# Redesigning an antibody Fv against a 2Fe-2S ferredoxin-type protein

The starting design was an antibody Fv seated with both variable domains against a 2Fe-2S ferredoxin-type domain-containing protein from Chitinophagaceae. The target sequence may be just one domain of that protein.

Target: MYQIKVKFEQVGRSPVVLHQVAASQSLLDICLDNGIELQHKCGASCACSTCHLYVVTGMAFLSGITSREEDFIERAENPRPESRLGCQCTLLPGTGELEIMVPDQQQFVQEEEGILL

Starting Fv: VH: DVQLQESGPSLVKPSQTLSLTCSVTGDSITNSFWSWIRKFPGNRLEYMGYVAYDGETQYNPSLKSRISITRDTSKNQYYLDLNSVTTEDTATYYCANLFFDYWGQGTLVTVSA VL: DIVLTQSPATLSVTPGNSVSLSCRASQSIRSLLHWYQQKSHESPRLLIKATSLLESGIPSRFSGSGSGTDFTLSINSVETEDFGMYFCQQDYELPFTFGGGTKLEIK

Predicted structure:
Amino acid sequence: MYQIKVKFEQVGRSPVVLHQVAASQSLLDICLDNGIELQHKCGASCACSTCHLYVVTGMAFLSGITSREEDFIERAENPRPESRLGCQCTLLPGTGELEIMVPDQQQFVQEEEGILL
Amino acid sequence: DVQLQESGPSLVKPSQTLSLTCSVTGDSITNSFWSWIRKFPGNRLEYMGYVAYDGETQYNPSLKSRISITRDTSKNQYYLDLNSVTTEDTATYYCANLFFDYWGQGTLVTVSA
Amino acid sequence: DIVLTQSPATLSVTPGNSVSLSCRASQSIRSLLHWYQQKSHESPRLLIKATSLLESGIPSRFSGSGSGTDFTLSINSVETEDFGMYFCQQDYELPFTFGGGTKLEIK
Repeated sequence: MYQIKVKFEQVGRSPVVLHQVAASQSLLDICLDNGIELQHKCGASCACSTCHLYVVTGMAFLSGITSREEDFIERAENPRPESRLGCQCTLLPGTGELEIMVPDQQQFVQEEEGILL
Repeated sequence: DVQLQESGPSLVKPSQTLSLTCSVTGDSITNSFWSWIRKFPGNRLEYMGYVAYDGETQYNPSLKSRISITRDTSKNQYYLDLNSVTTEDTATYYCANLFFDYWGQGTLVTVSA
Repeated sequence: DIVLTQSPATLSVTPGNSVSLSCRASQSIRSLLHWYQQKSHESPRLLIKATSLLESGIPSRFSGSGSGTDFTLSINSVETEDFGMYFCQQDYELPFTFGGGTKLEIK
């Protein structure tokens, strides 16, 4: 079982601590199941960068990053070396603790439809 | 504030078991993960392992056959047992949380005949 | 195991000057590198998480940079309370490991 501290870049949003999180789930699914909004336009298929988050501590407890994930991270807003895609981060078997940062989701009008709206 | 305090013997004979206690105040040990770290003469730090809030453990593989980390939630304490010590286990032992943002004061344990 | 190599082993500085401390990892740890200060007879204190995230209560003269294998802790205008040992630590993979330390001392 895992404990996950979720911090937010959005100003004024308090951290959330998720307790007793089962292994073998993605960080995206964990966020959604706990009412934490995280964009996922491609339906978690690793074909976009909208489920982008930062791993502050506990990378050792997540499935390894692939070159496909790295390619899509480069397209995210403000990519960093600690960037991961939430749909590609699966909790490994075992127990541990993570701290993640959810970026400020600045695309409130969705960039792909900015002109159409 | 969370505070951690190590206690136990300062001298242990070779081949014996080194046993230490960490007393935690300011939070319940069931709310976090708790670690042991040691600092050898010459300033080398070694992560030893941790115990989860539900009692599951993770140990440094270099110590796996000798180390045991346990807890007593009613006393708000967790423990280190290191079996079959040698003089190379002489170190300052620290308790800390999993990611080492809260540390105890440390306790020097000397292993000597 | 991931080896963290800190350099220099000892760094002598006059208060008011700036310094940089190096930590090099034996393989990429991305940004999962953390910095600690330990003064004589005290416990380690966390300064910086994830390369550059300054902990609450830590003076802004401390900063961190780097990624991959090469990391730097910078202290702008060193003050007398800054002297002591500095350790880097990674949690990119188990077991967690620490660097050998850099002693910052008065010149």

All structures and outcomes here came from computational prediction, not laboratory measurement. Numbering is sequential along each chain, with no antibody scheme applied. Binder residues carry VH or VL, and unprefixed residues belong to the target.

VH covered the T95–E97 strand and reached the target's N-terminus. VL lay along V56–F61, where a strand runs into a short helix, and extended to the P81–E82 loop. VL R30 and VL K49 formed salt bridges with E70 and E99, respectively. Each candidate was built on the current lead, initially this design, and compared with it.

## The VH loops and the edges of the VL footprint

The first replacement was VH F33→N, in CDR-H1, where the phenylalanine rested against Q3 and T95–E97. The candidate ranked about level with the start and was not kept. Asparagine gave up that packing but hydrogen-bonded to E97, so a polar contact apparently could stand in for the ring.

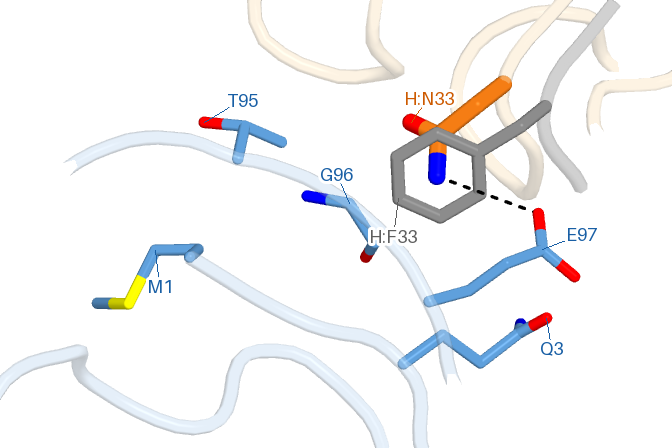
VH F33→N near Q3 and T95–E97, with the old side chain in gray, the new one in orange and target residues in blue. Each close-up shows one of several predicted models, with close polar atoms joined by dashes; the text follows the consensus of the predictions, so the two can differ.

Next came VH S32→N/VL R30→V. The serine only grazed E97, while the CDR-L1 arginine lay against I65 and P81 and paired with E70. This candidate ranked far lower, and no reliable complex emerged. A short, uncharged valine cannot replace the salt bridge, which made it the likelier culprit, although the pair did not separate the two effects.

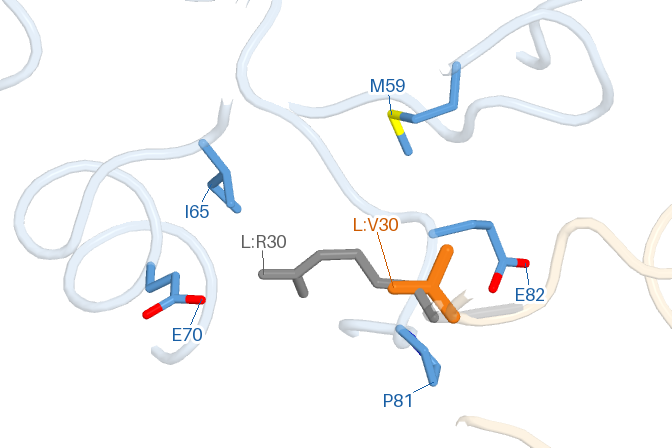
VL R30→V with I65, E70 and P81.

VL L94→Y changed a CDR-L3 leucine that skimmed A60 and F61. The ranking hardly moved, and the lead stayed. Tyrosine merely brushed A60, suggesting that the extra bulk found little to grip. New contacts from VL S31 to P81 and E82, and from VL D91 to M59, brought no net benefit.

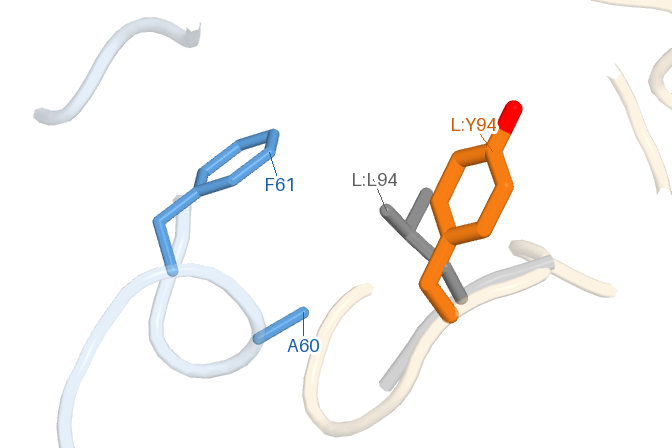
VL L94→Y beside A60 and F61.

VH F99→N/VL L94→I combined a replacement at that same leucine with one in CDR-H3, where phenylalanine touched T57, G58 and E97. Again the candidate ranked alongside the start, and neither replacement was kept. The asparagine lay against E97 and hydrogen-bonded to it, while the isoleucine reached F61. These gains may simply have balanced the loss of the ring.

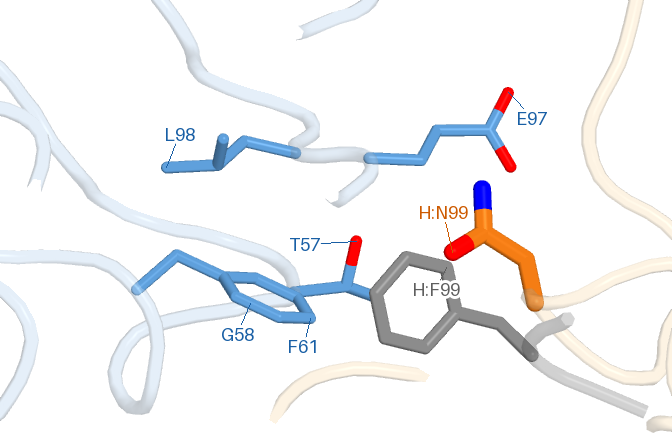
VH F99→N among T57, G58, F61 and E97.

## CDR-H2, CDR-H3 and the flanking VL contacts

VH F33→L/Y53→F altered both the CDR-H1 ring over Q3 and T95–E97 and a CDR-H2 tyrosine that touched M1 and Q20, hydrogen-bonding to the Q20 backbone. The candidate was predicted to bind more tightly and became the current lead. VH L33 rested on G96, and VH F53 settled against Y2 and Q3. A smaller residue beside a ring freed of its hydroxyl may have fitted the N-terminal strand better, but neither replacement could be credited alone.

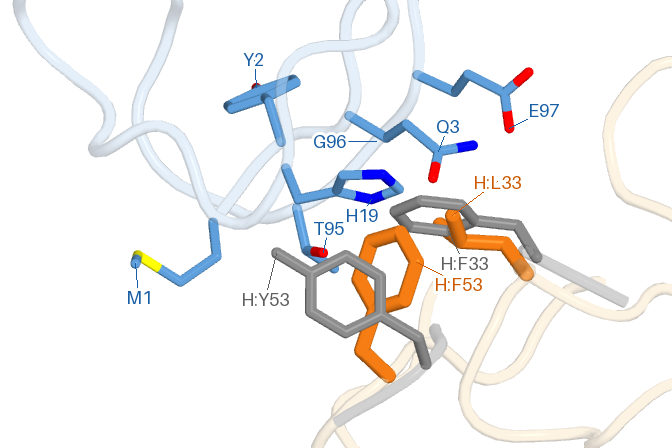
VH F33→L/Y53→F near M1–Q3 and T95–E97.

On that lead, VL L94→F revisited the leucine at the fringe of A60 and F61. Predicted binding was essentially unchanged, so leucine stayed. Like tyrosine, phenylalanine only skimmed A60, consistent with a side chain that sat mostly outside the interface.

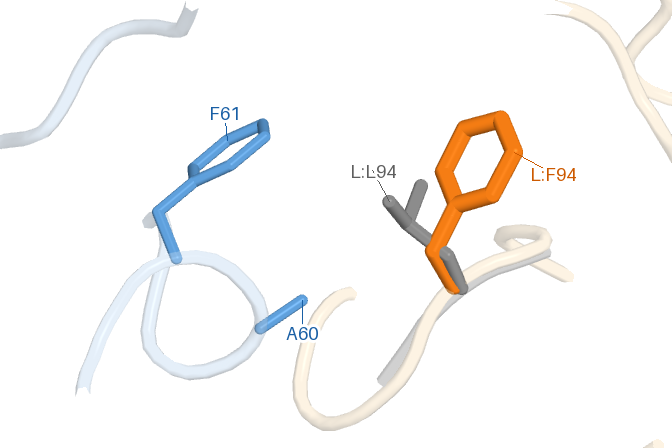
VL L94→F beside A60 and F61.

In VH N31→V/VL K49→N, the asparagine being replaced had only slight contact with Q3. The framework lysine leaned on V56 and paired with E99, though it also sat near the positive K7. The candidate fell far below the lead, with no dependable binding pose. Losing the E99 salt bridge plausibly outweighed any relief from K7, but the VH replacement could also have contributed.

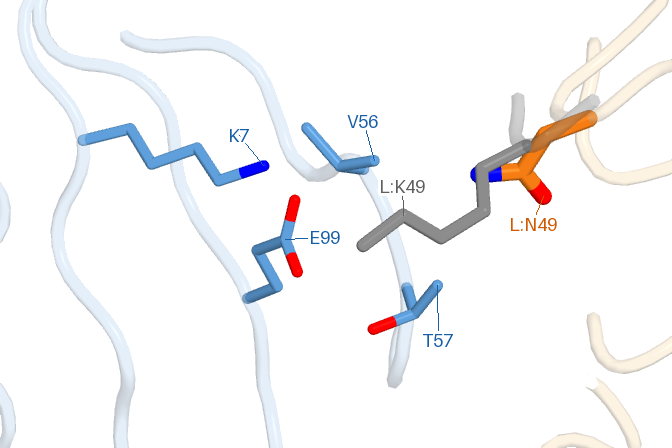
VL K49→N with K7, V56, T57 and E99.

VL S31→R replaced a CDR-L1 serine that touched and hydrogen-bonded to E82. It ranked no higher or lower to speak of and was left behind. Arginine formed a salt bridge with E82 and lay against P81, and VL D91 gained a backbone hydrogen bond to M59. Exchanging an existing hydrogen bond for an ion pair probably bought little, given the cost of ordering a long side chain.

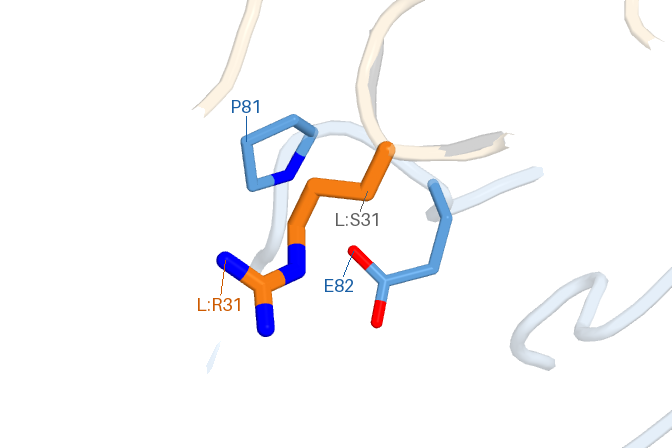
VL S31→R next to P81 and E82.

VH F99→N was then tried alone, again removing the ring from T57, G58 and E97. This candidate ranked higher and took over as the current lead. Asparagine nestled against E97 and hydrogen-bonded to it, and VH L98 picked up contact with G96. An amide can donate a hydrogen bond to a carboxylate, which likely suited this spot. The earlier neutral result involved both a different VH background and VL L94→I, so the benefit may depend on context.

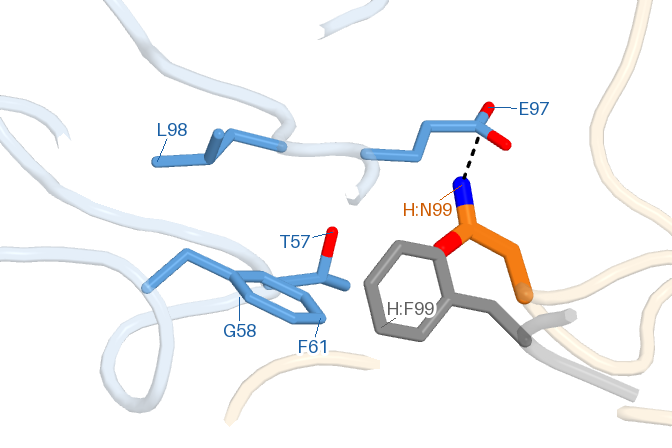
VH F99→N facing T57, G58, F61 and E97.

## CDR-L1 and CDR-L3 along V56–F61

VL K49→A/D91→L replaced the lysine at V56 and E99 together with a CDR-L3 aspartate. That aspartate touched T57 and hydrogen-bonded to the G58 backbone, while its own backbone bonded to M59 and A60. Much weaker binding was predicted, and the Fv could not be placed with confidence. Neither new side chain could make its predecessor's polar interactions, a likely cause, though their shares of the loss were unresolved.

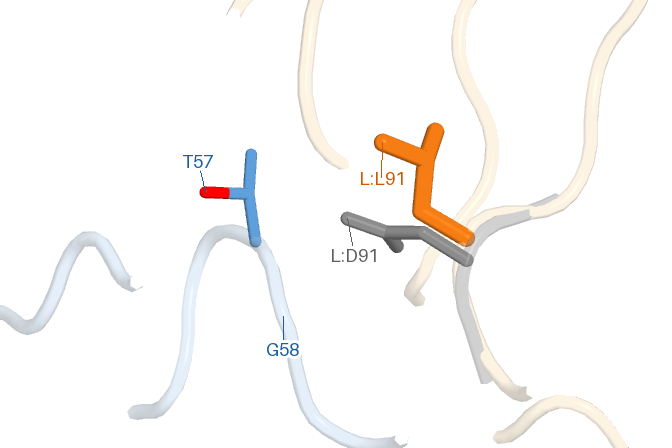
VL D91→L near T57 and G58, with the variant laid onto the earlier design's pose.

VL L32→Y put a larger residue in place of the CDR-L1 leucine lying on T57 and M59. The candidate ranked far lower. Tyrosine touched V55, M59 and E82 and hydrogen-bonded to the V55 backbone, but it left T57. VL R30 also lost P81, and VL S31 lost its hydrogen bond to E82. The ring seemed to gain its contacts by disturbing the rest of the loop.

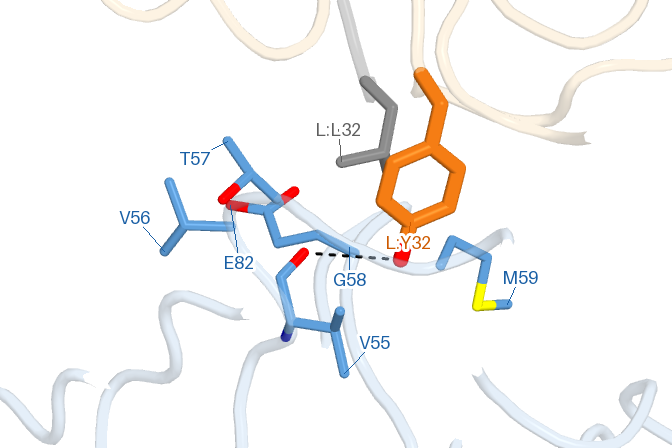
VL L32→Y among V55–M59 and E82.

With VL R30→M, the arginine spanning I65, P81 and E70 was replaced on its own. Predicted binding dropped sharply, and no trustworthy arrangement remained. Methionine is long and flexible but uncharged. Together with the valine candidate, this suggested that hydrophobic contact could not substitute for arginine's charged, hydrogen-bonding tip.

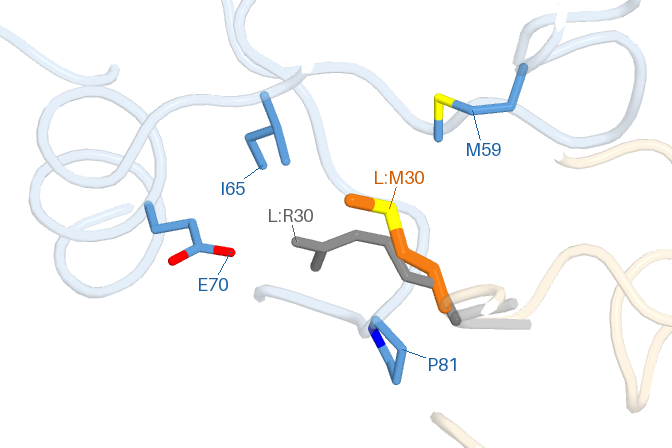
VL R30→M with M59, I65, E70 and P81.

VL L32→V/F96→L shrank the leucine on T57 and M59 and the CDR-L3 phenylalanine on F61. This pair was predicted to bind more weakly. Valine reached only M59, and VL L96 had no consistent target contact. Both probably fell short of their partners, and new contacts elsewhere with T95, P81 and A60 did not compensate. Either replacement could have dominated.

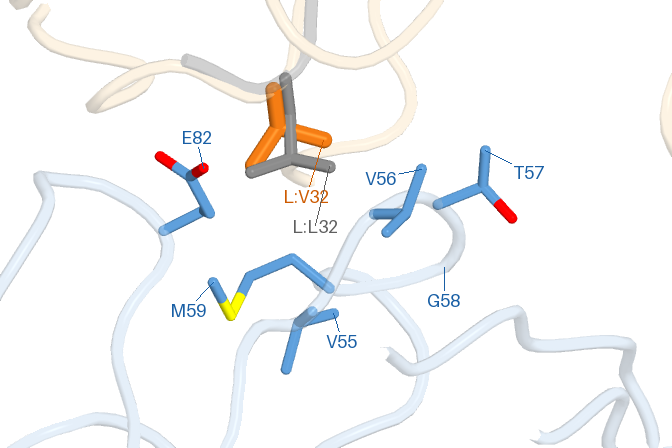
VL L32→V among V55–M59 and E82.

VL L94→P returned to the leucine with glancing contacts to A60 and F61. It ranked far below the lead and yielded no convincing complex. Those faint contacts could not explain such a loss, especially as other side chains had been tolerated. Proline restricts the backbone and lacks an amide hydrogen, so it may have distorted CDR-L3 and the nearby backbone bonds to M59 and A60.

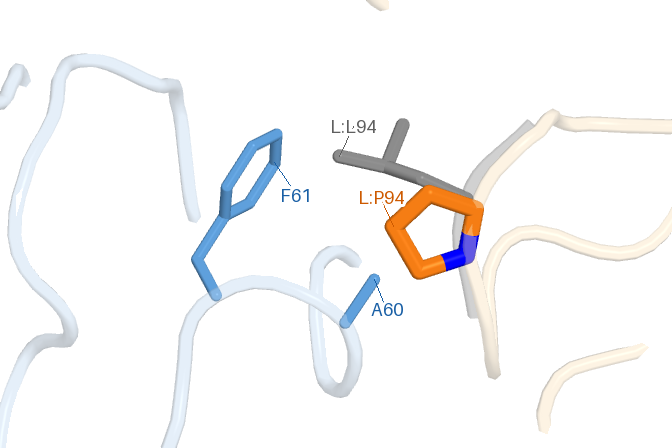
VL L94→P beside A60 and F61.

## CDR-L2 and the neighboring loops

VL L53→R replaced a CDR-L2 leucine that rested on V56. Tighter binding was predicted, making this the current lead. Arginine kept the V56 contact and added a salt bridge with E82, despite lying near the positive R80. VL S52 also gained a hydrogen bond to R80, and VH L33 reached T95. The long side chain apparently did the leucine's job while adding an ion pair. Unlike VL S31→R, it did so without replacing an existing partner of E82.

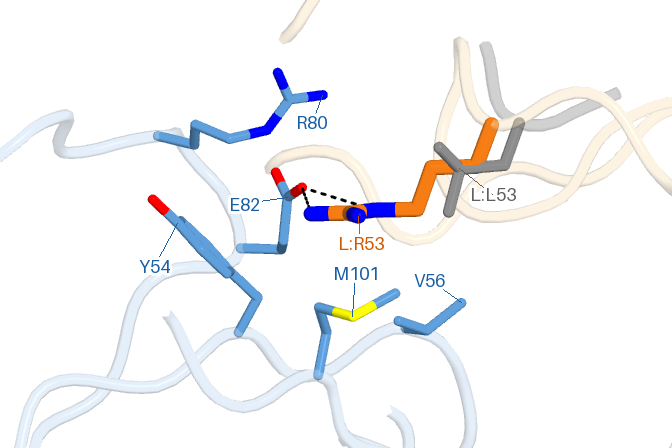
VL L53→R with Y54, V56, R80 and E82.

VL L32→Y was retried in this background, again replacing the leucine over T57 and M59. It ranked lower, though by less than before. Tyrosine once more touched V55, M59 and E82. The VL R30 contact with P81 and the VL S31 hydrogen bond to E82 disappeared again, as did a contact between VL H34 and T57. The repeated pattern pointed to a ring too large for the site.

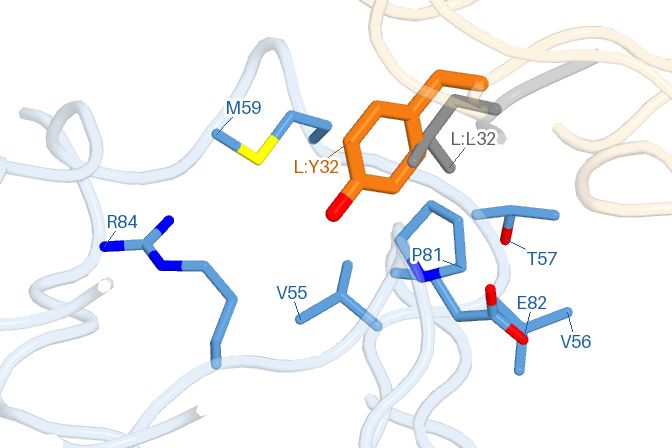
VL L32→Y near V55, T57, M59, P81 and E82.

VL A50→P changed the small CDR-L2 residue against V56. The candidate was predicted to bind far more weakly. Proline still touched V56, but VL R53 lost its contact there and gained a salt bridge with E9, while VH L33 left T95. The rigid residue may have reshaped CDR-L2 or shifted the Fv's seating.

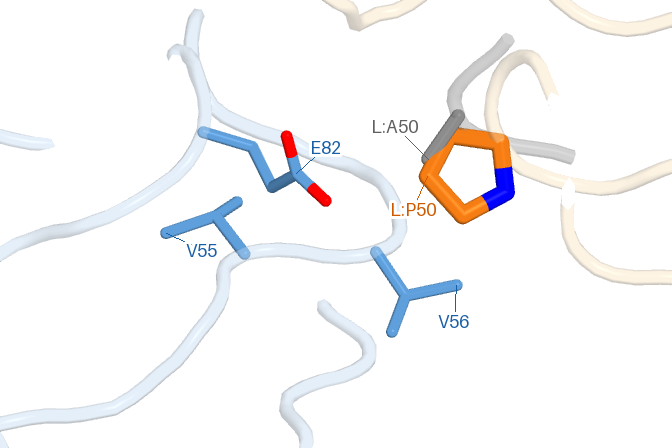
VL A50→P beside V55, V56 and E82.

VH S32→F/VL Y92→L replaced a serine that now grazed Q3 and a CDR-L3 tyrosine that covered M59 and made a backbone hydrogen bond with A60. The pair ranked much lower. Phenylalanine met Q3, and leucine kept the A60 bond but lost M59. Contacts from VH F53 to Y2, VL L32 to T57 and VL S67 to P81 also vanished, although VL R53 reached Y54. Crowding in VH, lost aromatic cover in VL, or both could have been responsible.

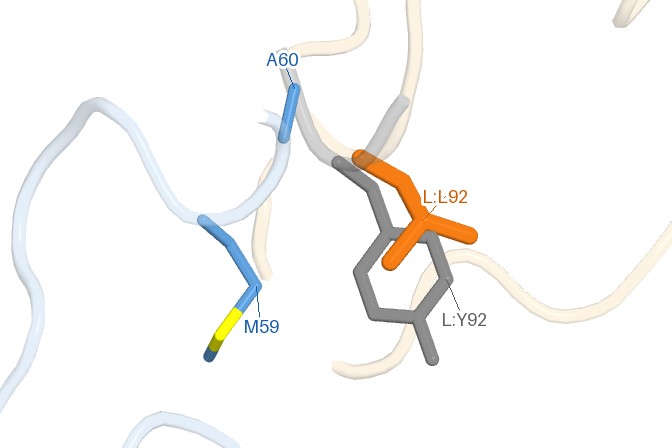
VL Y92→L against M59 and A60.

## What this target wants from a binder

The best design overall carried VH F33→L/Y53→F/F99→N and VL L53→R. It ranked far higher than the start, and its interface was predicted with confidence.

Final Fv: VH: DVQLQESGPSLVKPSQTLSLTCSVTGDSITNSLWSWIRKFPGNRLEYMGYVAFDGETQYNPSLKSRISITRDTSKNQYYLDLNSVTTEDTATYYCANLNFDYWGQGTLVTVSA VL: DIVLTQSPATLSVTPGNSVSLSCRASQSIRSLLHWYQQKSHESPRLLIKATSRLESGIPSRFSGSGSGTDFTLSINSVETEDFGMYFCQQDYELPFTFGGGTKLEIK

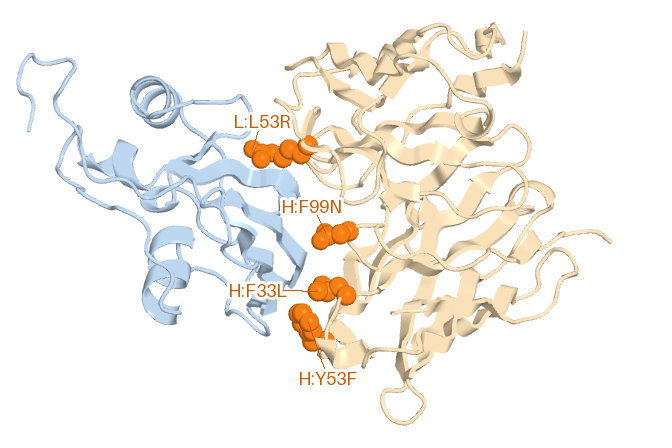
The whole final complex, with the target in pale blue, the binder in pale orange and side chains that differ from the start as orange spheres.

On the VH side, the predictions favored leucine at VH 33 over T95 and G96, paired with phenylalanine at VH 53 against M1–Q3. In that setting they preferred a small hydrogen-bond donor at VH 99, facing E97. VH Y50, A52 and L98 completed the cover of the T95–E97 strand but were never varied.

On the VL side, they favored well-placed positive charges: VL R30 for E70, and VL R53 for E82 while still lying on V56. VL K49 at E99 also looked worth keeping, though it was only replaced in pairs. Between these charges, a medium-sized hydrophobic residue, VL L32, suited T57 and M59. Paired replacements likewise supported keeping the polar VL D91 at G58 and the aromatic VL Y92 and F96 on M59 and F61.

The predictions argued against an uncharged residue at VL 30, tyrosine at VL 32, and proline at VL 50 or VL 94. Aromatic rings at VL 94 and arginine at VL 31 offered no advantage. New contacts were most useful when the surrounding ones stayed in place.